Substitutions in a minibinder against methionine--tRNA ligase

The target was methionine--tRNA ligase, with this sequence: MEIPFDEFLKLDMRVGKVVEAQQIAESRNLIKMIVDFGFEKRQSVAGLLQYYKPEELTDKKYAFVLNLQRRKFMGVESQCMVLAAEDDKGNVVLLKPEKDVEVGSKIR

The starting design was a helical minibinder of 93 residues: GMSKEEILKYAKENDKELFDFLLEAAKKIKKVKSQKDKKEALLEYITRAFVTFDRKEFRLFMRFMYNVAKEMGNEELIELLKKEALYYGVSKL

The predicted pose of the binder on its target:
Amino acid sequence: MEIPFDEFLKLDMRVGKVVEAQQIAESRNLIKMIVDFGFEKRQSVAGLLQYYKPEELTDKKYAFVLNLQRRKFMGVESQCMVLAAEDDKGNVVLLKPEKDVEVGSKIR
Amino acid sequence: GMSKEEILKYAKENDKELFDFLLEAAKKIKKVKSQKDKKEALLEYITRAFVTFDRKEFRLFMRFMYNVAKEMGNEELIELLKKEALYYGVSKL
Repeated sequence: MEIPFDEFLKLDMRVGKVVEAQQIAESRNLIKMIVDFGFEKRQSVAGLLQYYKPEELTDKKYAFVLNLQRRKFMGVESQCMVLAAEDDKGNVVLLKPEKDVEVGSKIR
Repeated sequence: GMSKEEILKYAKENDKELFDFLLEAAKKIKKVKSQKDKKEALLEYITRAFVTFDRKEFRLFMRFMYNVAKEMGNEELIELLKKEALYYGVSKL
């Protein structure tokens, strides 16, 4: 189903740099990231542990959506969501800028 | 996809923690009376499952609860599970 362009404009999507990443204690699934968007940092919780080690994420730039309603996981608030693709084989890969771009850059 | 019974059998034979969790979640959802309370309980179990289990186990939990909601004829829980599955990256129930 097609959507109007102004529905797309409701999304606040930006490039963020992961400055810290760690497994959420005792979770078999969750990584907590601290993400730098330039004017602020946010935390993010993602089910990536079977696909990425936390150290692989640190100092990398990825695509995030910032304005979803927030959720908490074991008392940790997720304040943005990293964008990922999942293939038919169940591999999950994060989306990153093709070329280097300033932290906080708007995705459109 | 796997039936409710196939998921329970798999979990009973291979993953006791998941098995116990599936039974606990199904029992709770059926026990609470109001639709509001059912939806709140389901959301709590989905969050707990997402924290506790890996992605394979989480997909099995989501599929199991979808089958439970279908057996109950509970369209509100079915729709909640579909939306939550999309949020957590579960492409099919």

The site on the target combined a polar loop, S27, R28 and N29, with a largely nonpolar surface made of L30, G47, F73 and M74. Around these lay the target's Q50, Y51, R71, M81 and E86. All the structures and binding effects described here were computed, and none was measured.

In the starting model, binder F50, V51 and T52, at the end of helix 3, made backbone hydrogen bonds with the polar loop, while F50 and V51 also covered the nonpolar surface. On helix 4, binder R55 lay against target Q50 and Y51, and binder E57 and R59 formed salt bridges with target R28 and E86, respectively. Binder E17, on helix 2, also paired with target R28. Helix 5 brought binder E84, Y87 and Y88 to the region of target R71, F73 and M81. Each step was compared with the incumbent, meaning the best design up to that point, and all substitutions were in the binder.

Step 1, R55Q at the start of helix 4, was predicted to strengthen binding greatly. The arginine had hydrogen-bonded to the backbone of target G47. Glutamine gave up that bond and the packing against target Q50, but stayed against target Y51 and engaged target N29 through both backbone and side-chain hydrogen bonds. An amide can donate and accept, which probably made it a good partner for asparagine. Elsewhere, binder D54 settled against target Q50, and binder Y88 and S91 gained hydrogen bonds to target R71 and E86, respectively. This variant became the incumbent.

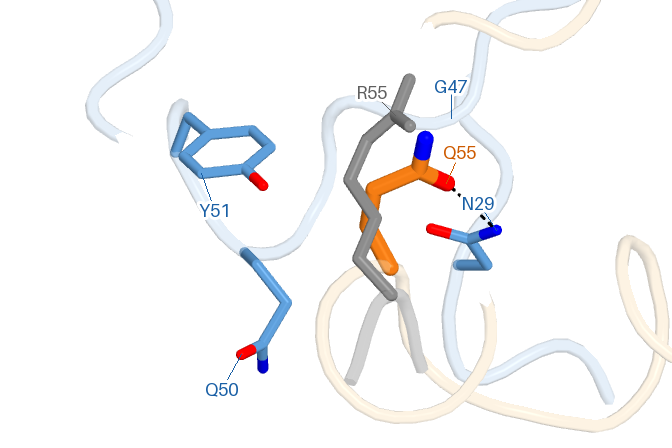
Binder R55Q is shown with the old side chain in gray, the new one in orange, and target N29, G47, Q50 and Y51 in blue. These views use one predicted model apiece and draw its polar contacts as dashes; the text counts only contacts that most of the models share.

Step 2, T52D+Q55N, left the design far less likely to bind, by the model. Binder T52 had made a backbone hydrogen bond with target R28, and binder Q55 had held target N29 and Y51. The variant could not be placed reliably on the target, so there were no new contacts to interpret. The added charge, the shortened amide or both could have been responsible, and neither substitution was kept.

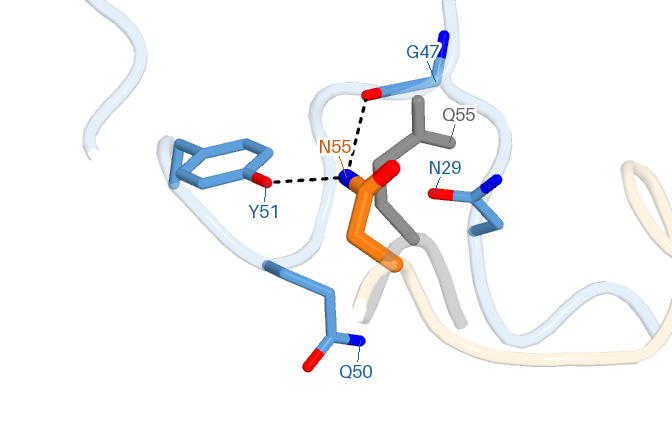
The Q55N substitution is shown with target N29, G47, Q50 and Y51.

In step 3, D54Y, in the loop between helices 3 and 4, was predicted to be strongly deleterious. Aspartate had rested against target Q50, whereas tyrosine lay against target R28, and binder R59 gained a hydrogen bond to the backbone of target G90. The new contacts evidently did not compensate. A bulky ring may have suited this short turn less well than a small polar group, and D54 stayed.

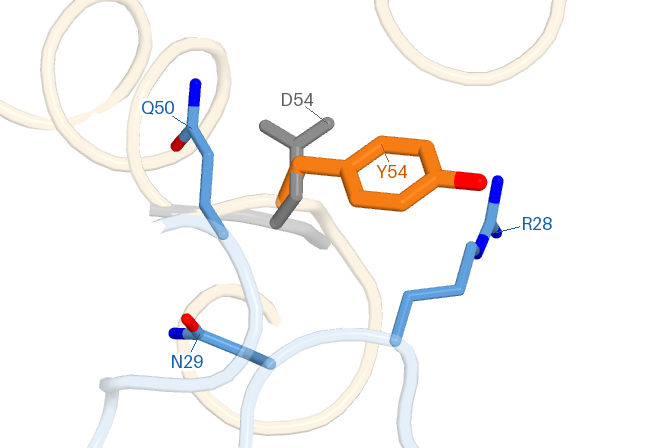
Binder D54Y is shown with target R28, N29 and Q50.

Step 4 combined V51M+F53D and was predicted to weaken binding severely. Binder V51 had contacted the nonpolar surface and made a backbone hydrogen bond with target S27, while binder F53, in the loop, only grazed target R28 and N29. No trustworthy arrangement of the complex emerged, and the loss could not be assigned to either substitution. The pair was dropped.

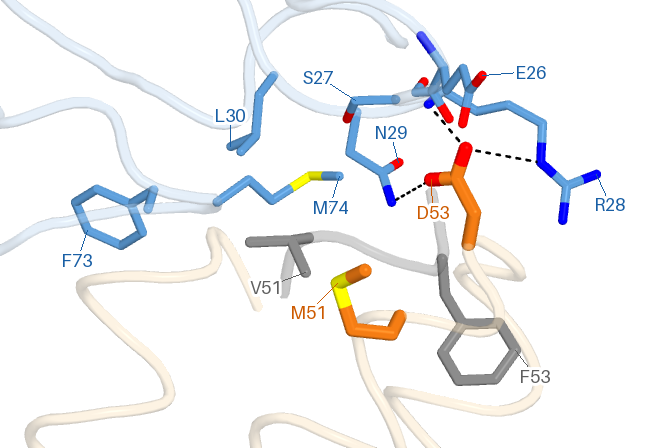
Binder V51M+F53D is shown with target E26, S27, R28, N29, L30, F73 and M74.

F53Q, in step 5, was predicted to be deleterious. Like phenylalanine, glutamine made only marginal contact with target R28 and N29, so its own contacts did not explain the result. The salt bridge from binder E17 to target R28 disappeared, however, which hinted that the ring helped position neighboring parts of the binder. The incumbent kept F53.

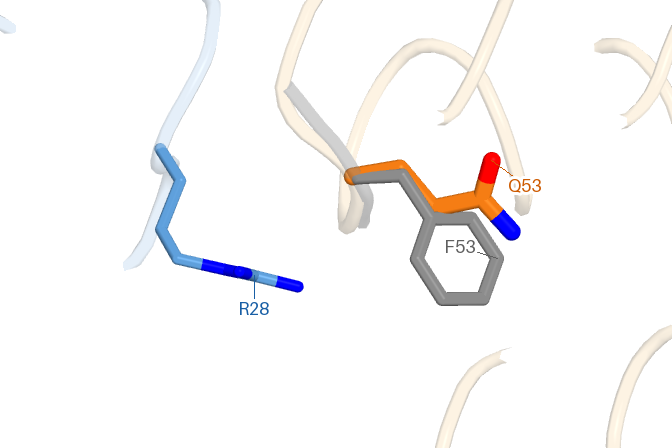
Binder F53Q is shown beside target R28.

With F50I in step 6, the design became much less likely to bind, by the model. Phenylalanine had spanned target L30, G47 and F73, and of these isoleucine reached only F73. Its backbone hydrogen bond with target N29 survived, but the one from binder Q55 did not. The shorter, branched side chain apparently could not cover the surface that a flat ring did, and it was discarded.

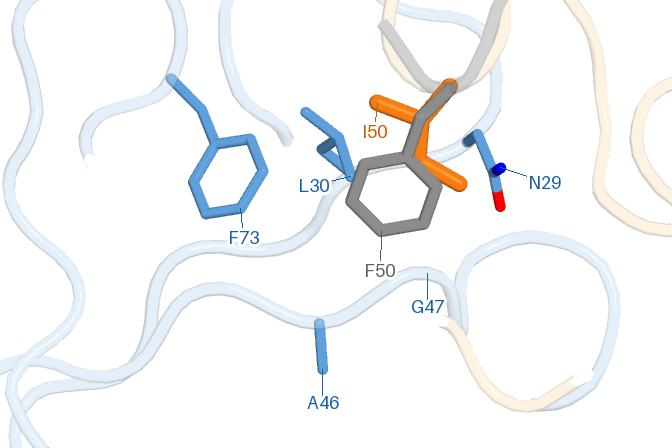
Binder F50I is shown with target N29, L30, A46, G47 and F73.

Step 7 tried F50H, which was also predicted to weaken binding greatly. Histidine retained the backbone hydrogen bond with target N29 but lost the packing against target L30, G47 and F73. A flat ring alone therefore seemed insufficient, since this smaller, more polar one was a poor match for the nonpolar surface. Binder F50 remained.

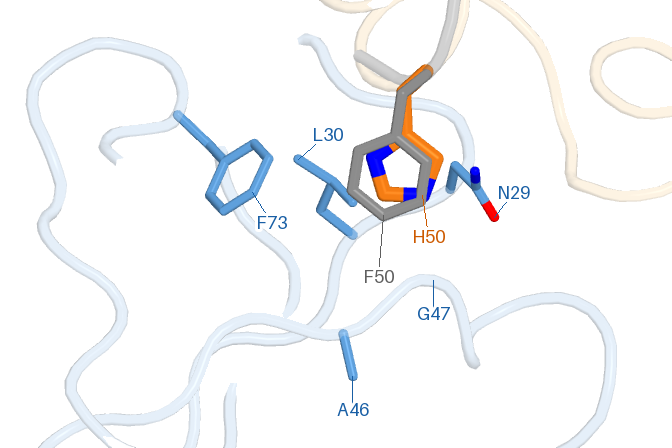
Binder F50H is shown with target N29, L30, A46, G47 and F73.

Step 8 made Q55N alone, and the predicted effect was strongly deleterious. Asparagine still lay against target Y51 but no longer hydrogen-bonded to target N29. It carries the same amide on a chain one methylene shorter, so reach was the likely problem, and glutamine stayed. This substitution could have sufficed for the loss in step 2, although the effect of T52D remained unknown.

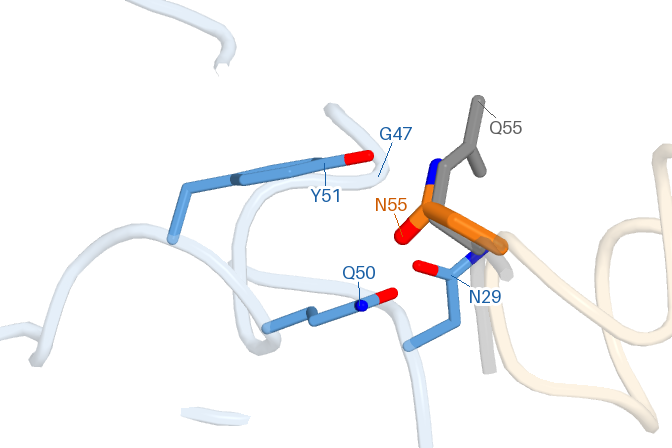
Binder Q55N is shown among target N29, G47, Q50 and Y51.

In step 9, D54T+R59K was predicted to be beneficial. Threonine preserved the contact with target Q50. Lysine preserved the salt bridge with target E86, though not the hydrogen bond to target Y51 that arginine had made in the incumbent. Binder D15 also gained a salt bridge with target R28. Both side chains may simply have fitted their existing roles better, but neither was tested alone, so the credit belonged to the pair. Both joined R55Q in the new incumbent.

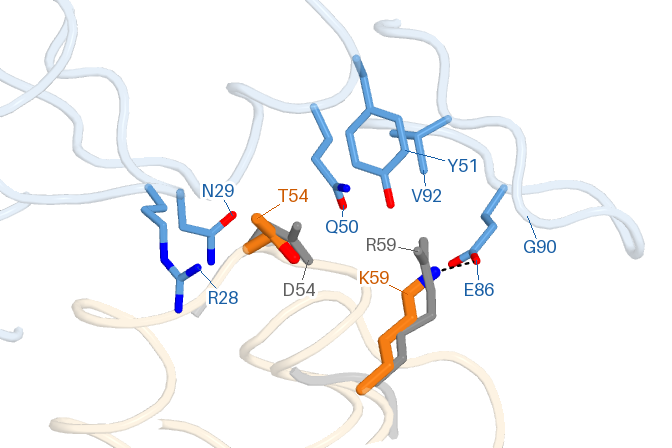
Binder D54T+R59K is shown with target R28, N29, Q50, Y51, E86, G90 and V92.

Step 10, E57Q on helix 4, was predicted to be neutral. Glutamate had formed a salt bridge with target R28, whereas glutamine found no lasting partner on the target, and the bridge from binder D15 was lost too. These charge pairs appeared dispensable, perhaps because water competes well for surface charges and binder E17 still paired with that arginine. With no predicted gain, the incumbent stood.

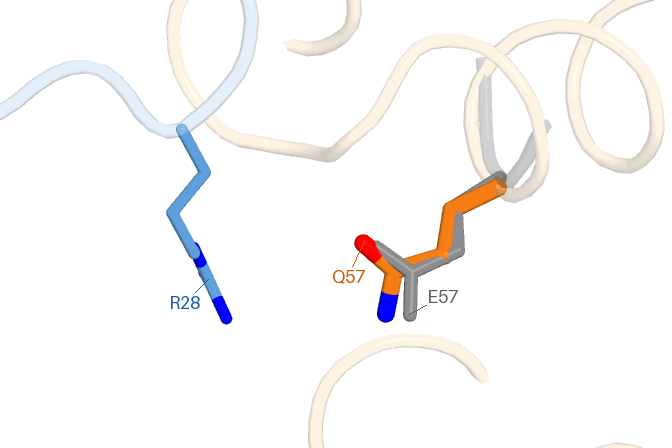
Binder E57Q is shown beside target R28.

Q55E+Y87E, in step 11, made binding far less likely, by the model. Binder E55 kept a backbone hydrogen bond with target N29 and gained a hydrogen bond to target Y51, but lost the side-chain bond to target N29 and a backbone bond that this incumbent made with target Q50. Binder Y87 had lain across target R71 and M81, while glutamate merely brushed the arginine.

The changes spread further. Binder F50 lost contact with target G47, and binder T52 and S91 lost their hydrogen bonds, although binder F53 and T54 now leaned on target R28 and binder Y88 on target R71. Removing an amide donor and removing an aromatic surface were both plausible causes, which this step could not separate. Neither substitution was carried forward.

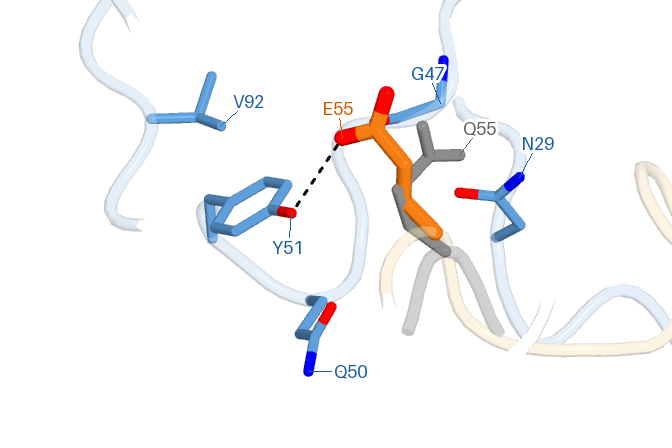
The Q55E substitution is shown with target N29, G47, Q50, Y51 and V92.

Step 12, K59N, was predicted to weaken binding. The salt bridge with target E86 vanished, and the short, neutral asparagine made no persistent contact in its place. Since arginine and lysine had each reached that glutamate, the position seemed to need length and positive charge. Lysine was retained.

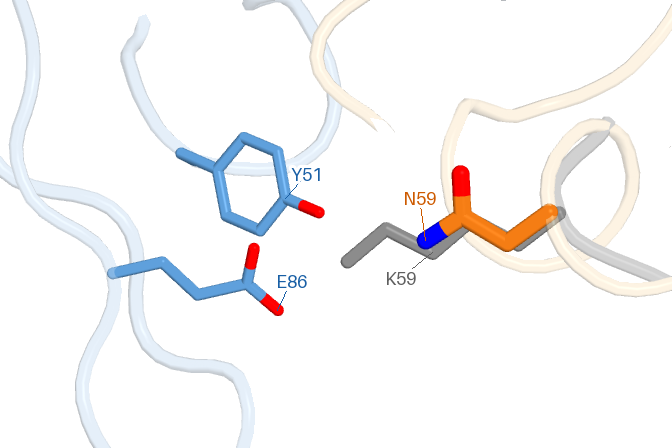
Binder K59N is shown with target Y51 and E86.

In step 13, V51Q on helix 3 was predicted to strengthen binding. In the incumbent, valine had touched target F73 and M74 and made a backbone hydrogen bond with target S27. Glutamine kept all of this, reached target L30 as valine had in the starting model, and added a hydrogen bond to the backbone of target M74. Its methylenes probably supplied the nonpolar contact while its amide satisfied a main-chain group at the edge of the patch. V51Q entered the incumbent.

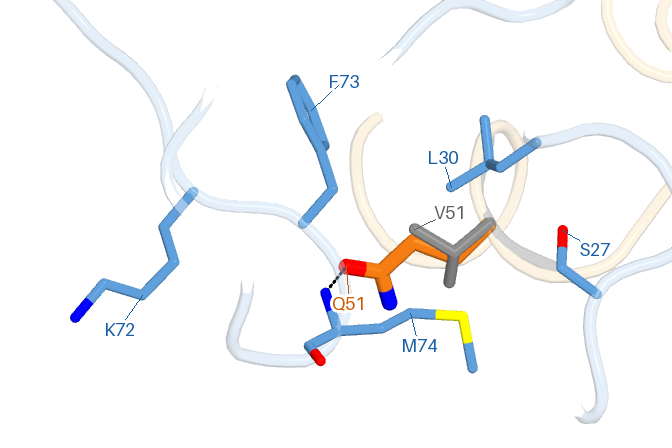
Binder V51Q is shown with target S27, L30, K72, F73 and M74.

Step 14 introduced S91H near the binder's C terminus and left predicted binding about the same. Serine had hydrogen-bonded to target E86, and histidine rested against that residue instead. The exchange seemed roughly even at this peripheral position, and serine stayed.

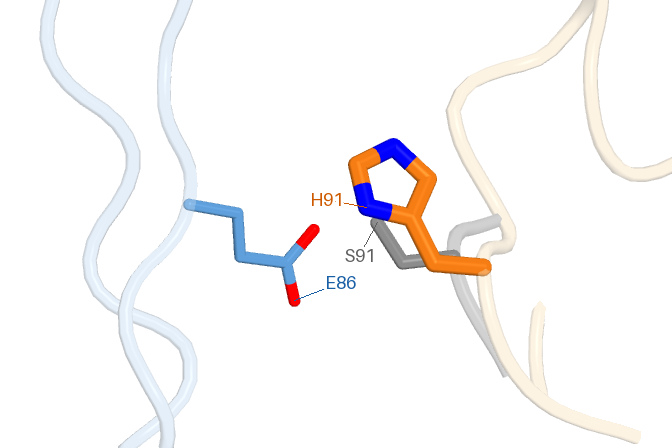
Binder S91H is shown beside target E86.

F50L, in step 15, was predicted to be strongly deleterious. Leucine contacted target L30 and F73 but lost target G47 and the backbone hydrogen bond with target N29. Binder Q51 also came away from target F73, binder Y87 from target M81, and binder D15 from target R28. Taken with isoleucine and histidine, this suggested a need for size, flatness and hydrophobicity together, perhaps to lie close against the glycine. Phenylalanine was kept.

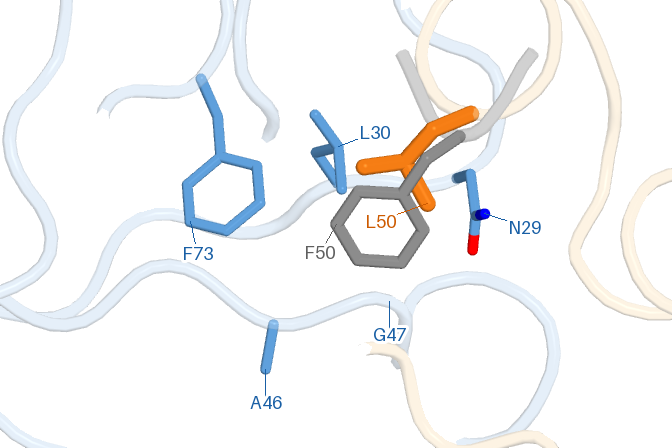
Binder F50L is shown with target N29, L30, A46, G47 and F73.

Step 16, E57P, was predicted to weaken binding sharply. The salt bridges from binder E57 and D15 to target R28 were lost, but E57Q had shed them without a predicted penalty. More tellingly, binder Q55 gave up its hydrogen bonds with target N29 and bonded to target Y51 and E86 instead. Proline restricts the backbone and lacks an amide hydrogen, so it probably altered the start of helix 4 and redirected that glutamine. It was not kept.

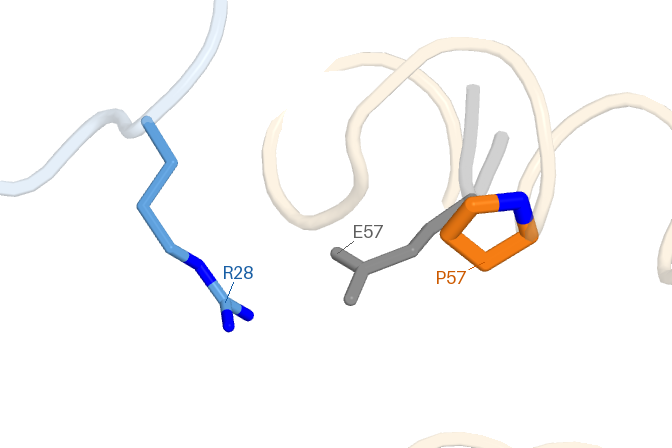
Binder E57P is shown beside target R28.

The best design overall was the incumbent from step 13, carrying V51Q+D54T+R55Q+R59K. Its interface was modelled with confidence, and it was predicted to bind far better than the start. Its sequence was: GMSKEEILKYAKENDKELFDFLLEAAKKIKKVKSQKDKKEALLEYITRAFQTFTQKEFKLFMRFMYNVAKEMGNEELIELLKKEALYYGVSKL

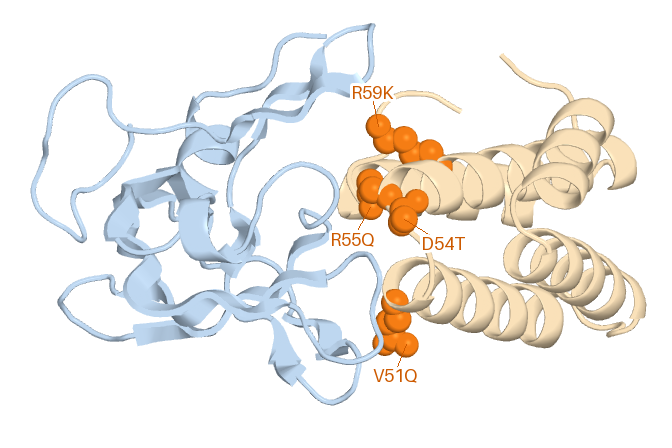
The whole final complex is shown with the target in pale blue, the binder in pale orange, and the side chains changed by V51Q+D54T+R55Q+R59K as orange spheres.

The predictions favored an interface centered on the end of binder helix 3 and the start of helix 4. At binder position 50 they favored phenylalanine, covering target L30, G47 and F73. At binder position 55 they favored glutamine, with the reach to hydrogen-bond to target N29, and at binder position 51 another glutamine, combining nonpolar contact with a bond to the backbone of target M74. Around this center, the preferred binders had a small polar residue at 54 and a long cation at 59, facing target Q50 and E86, respectively. They also retained binder F53, T52 and Y87, although the last two were never varied alone.

The model tolerated glutamine at binder position 57 and histidine at 91. The binder changes it disfavored were aliphatic or polar replacements at 50, glutamine at 53, a bulky ring at 54, a shorter amide at 55, a short neutral residue at 59, and proline at 57, where backbone geometry appeared to matter more than charge.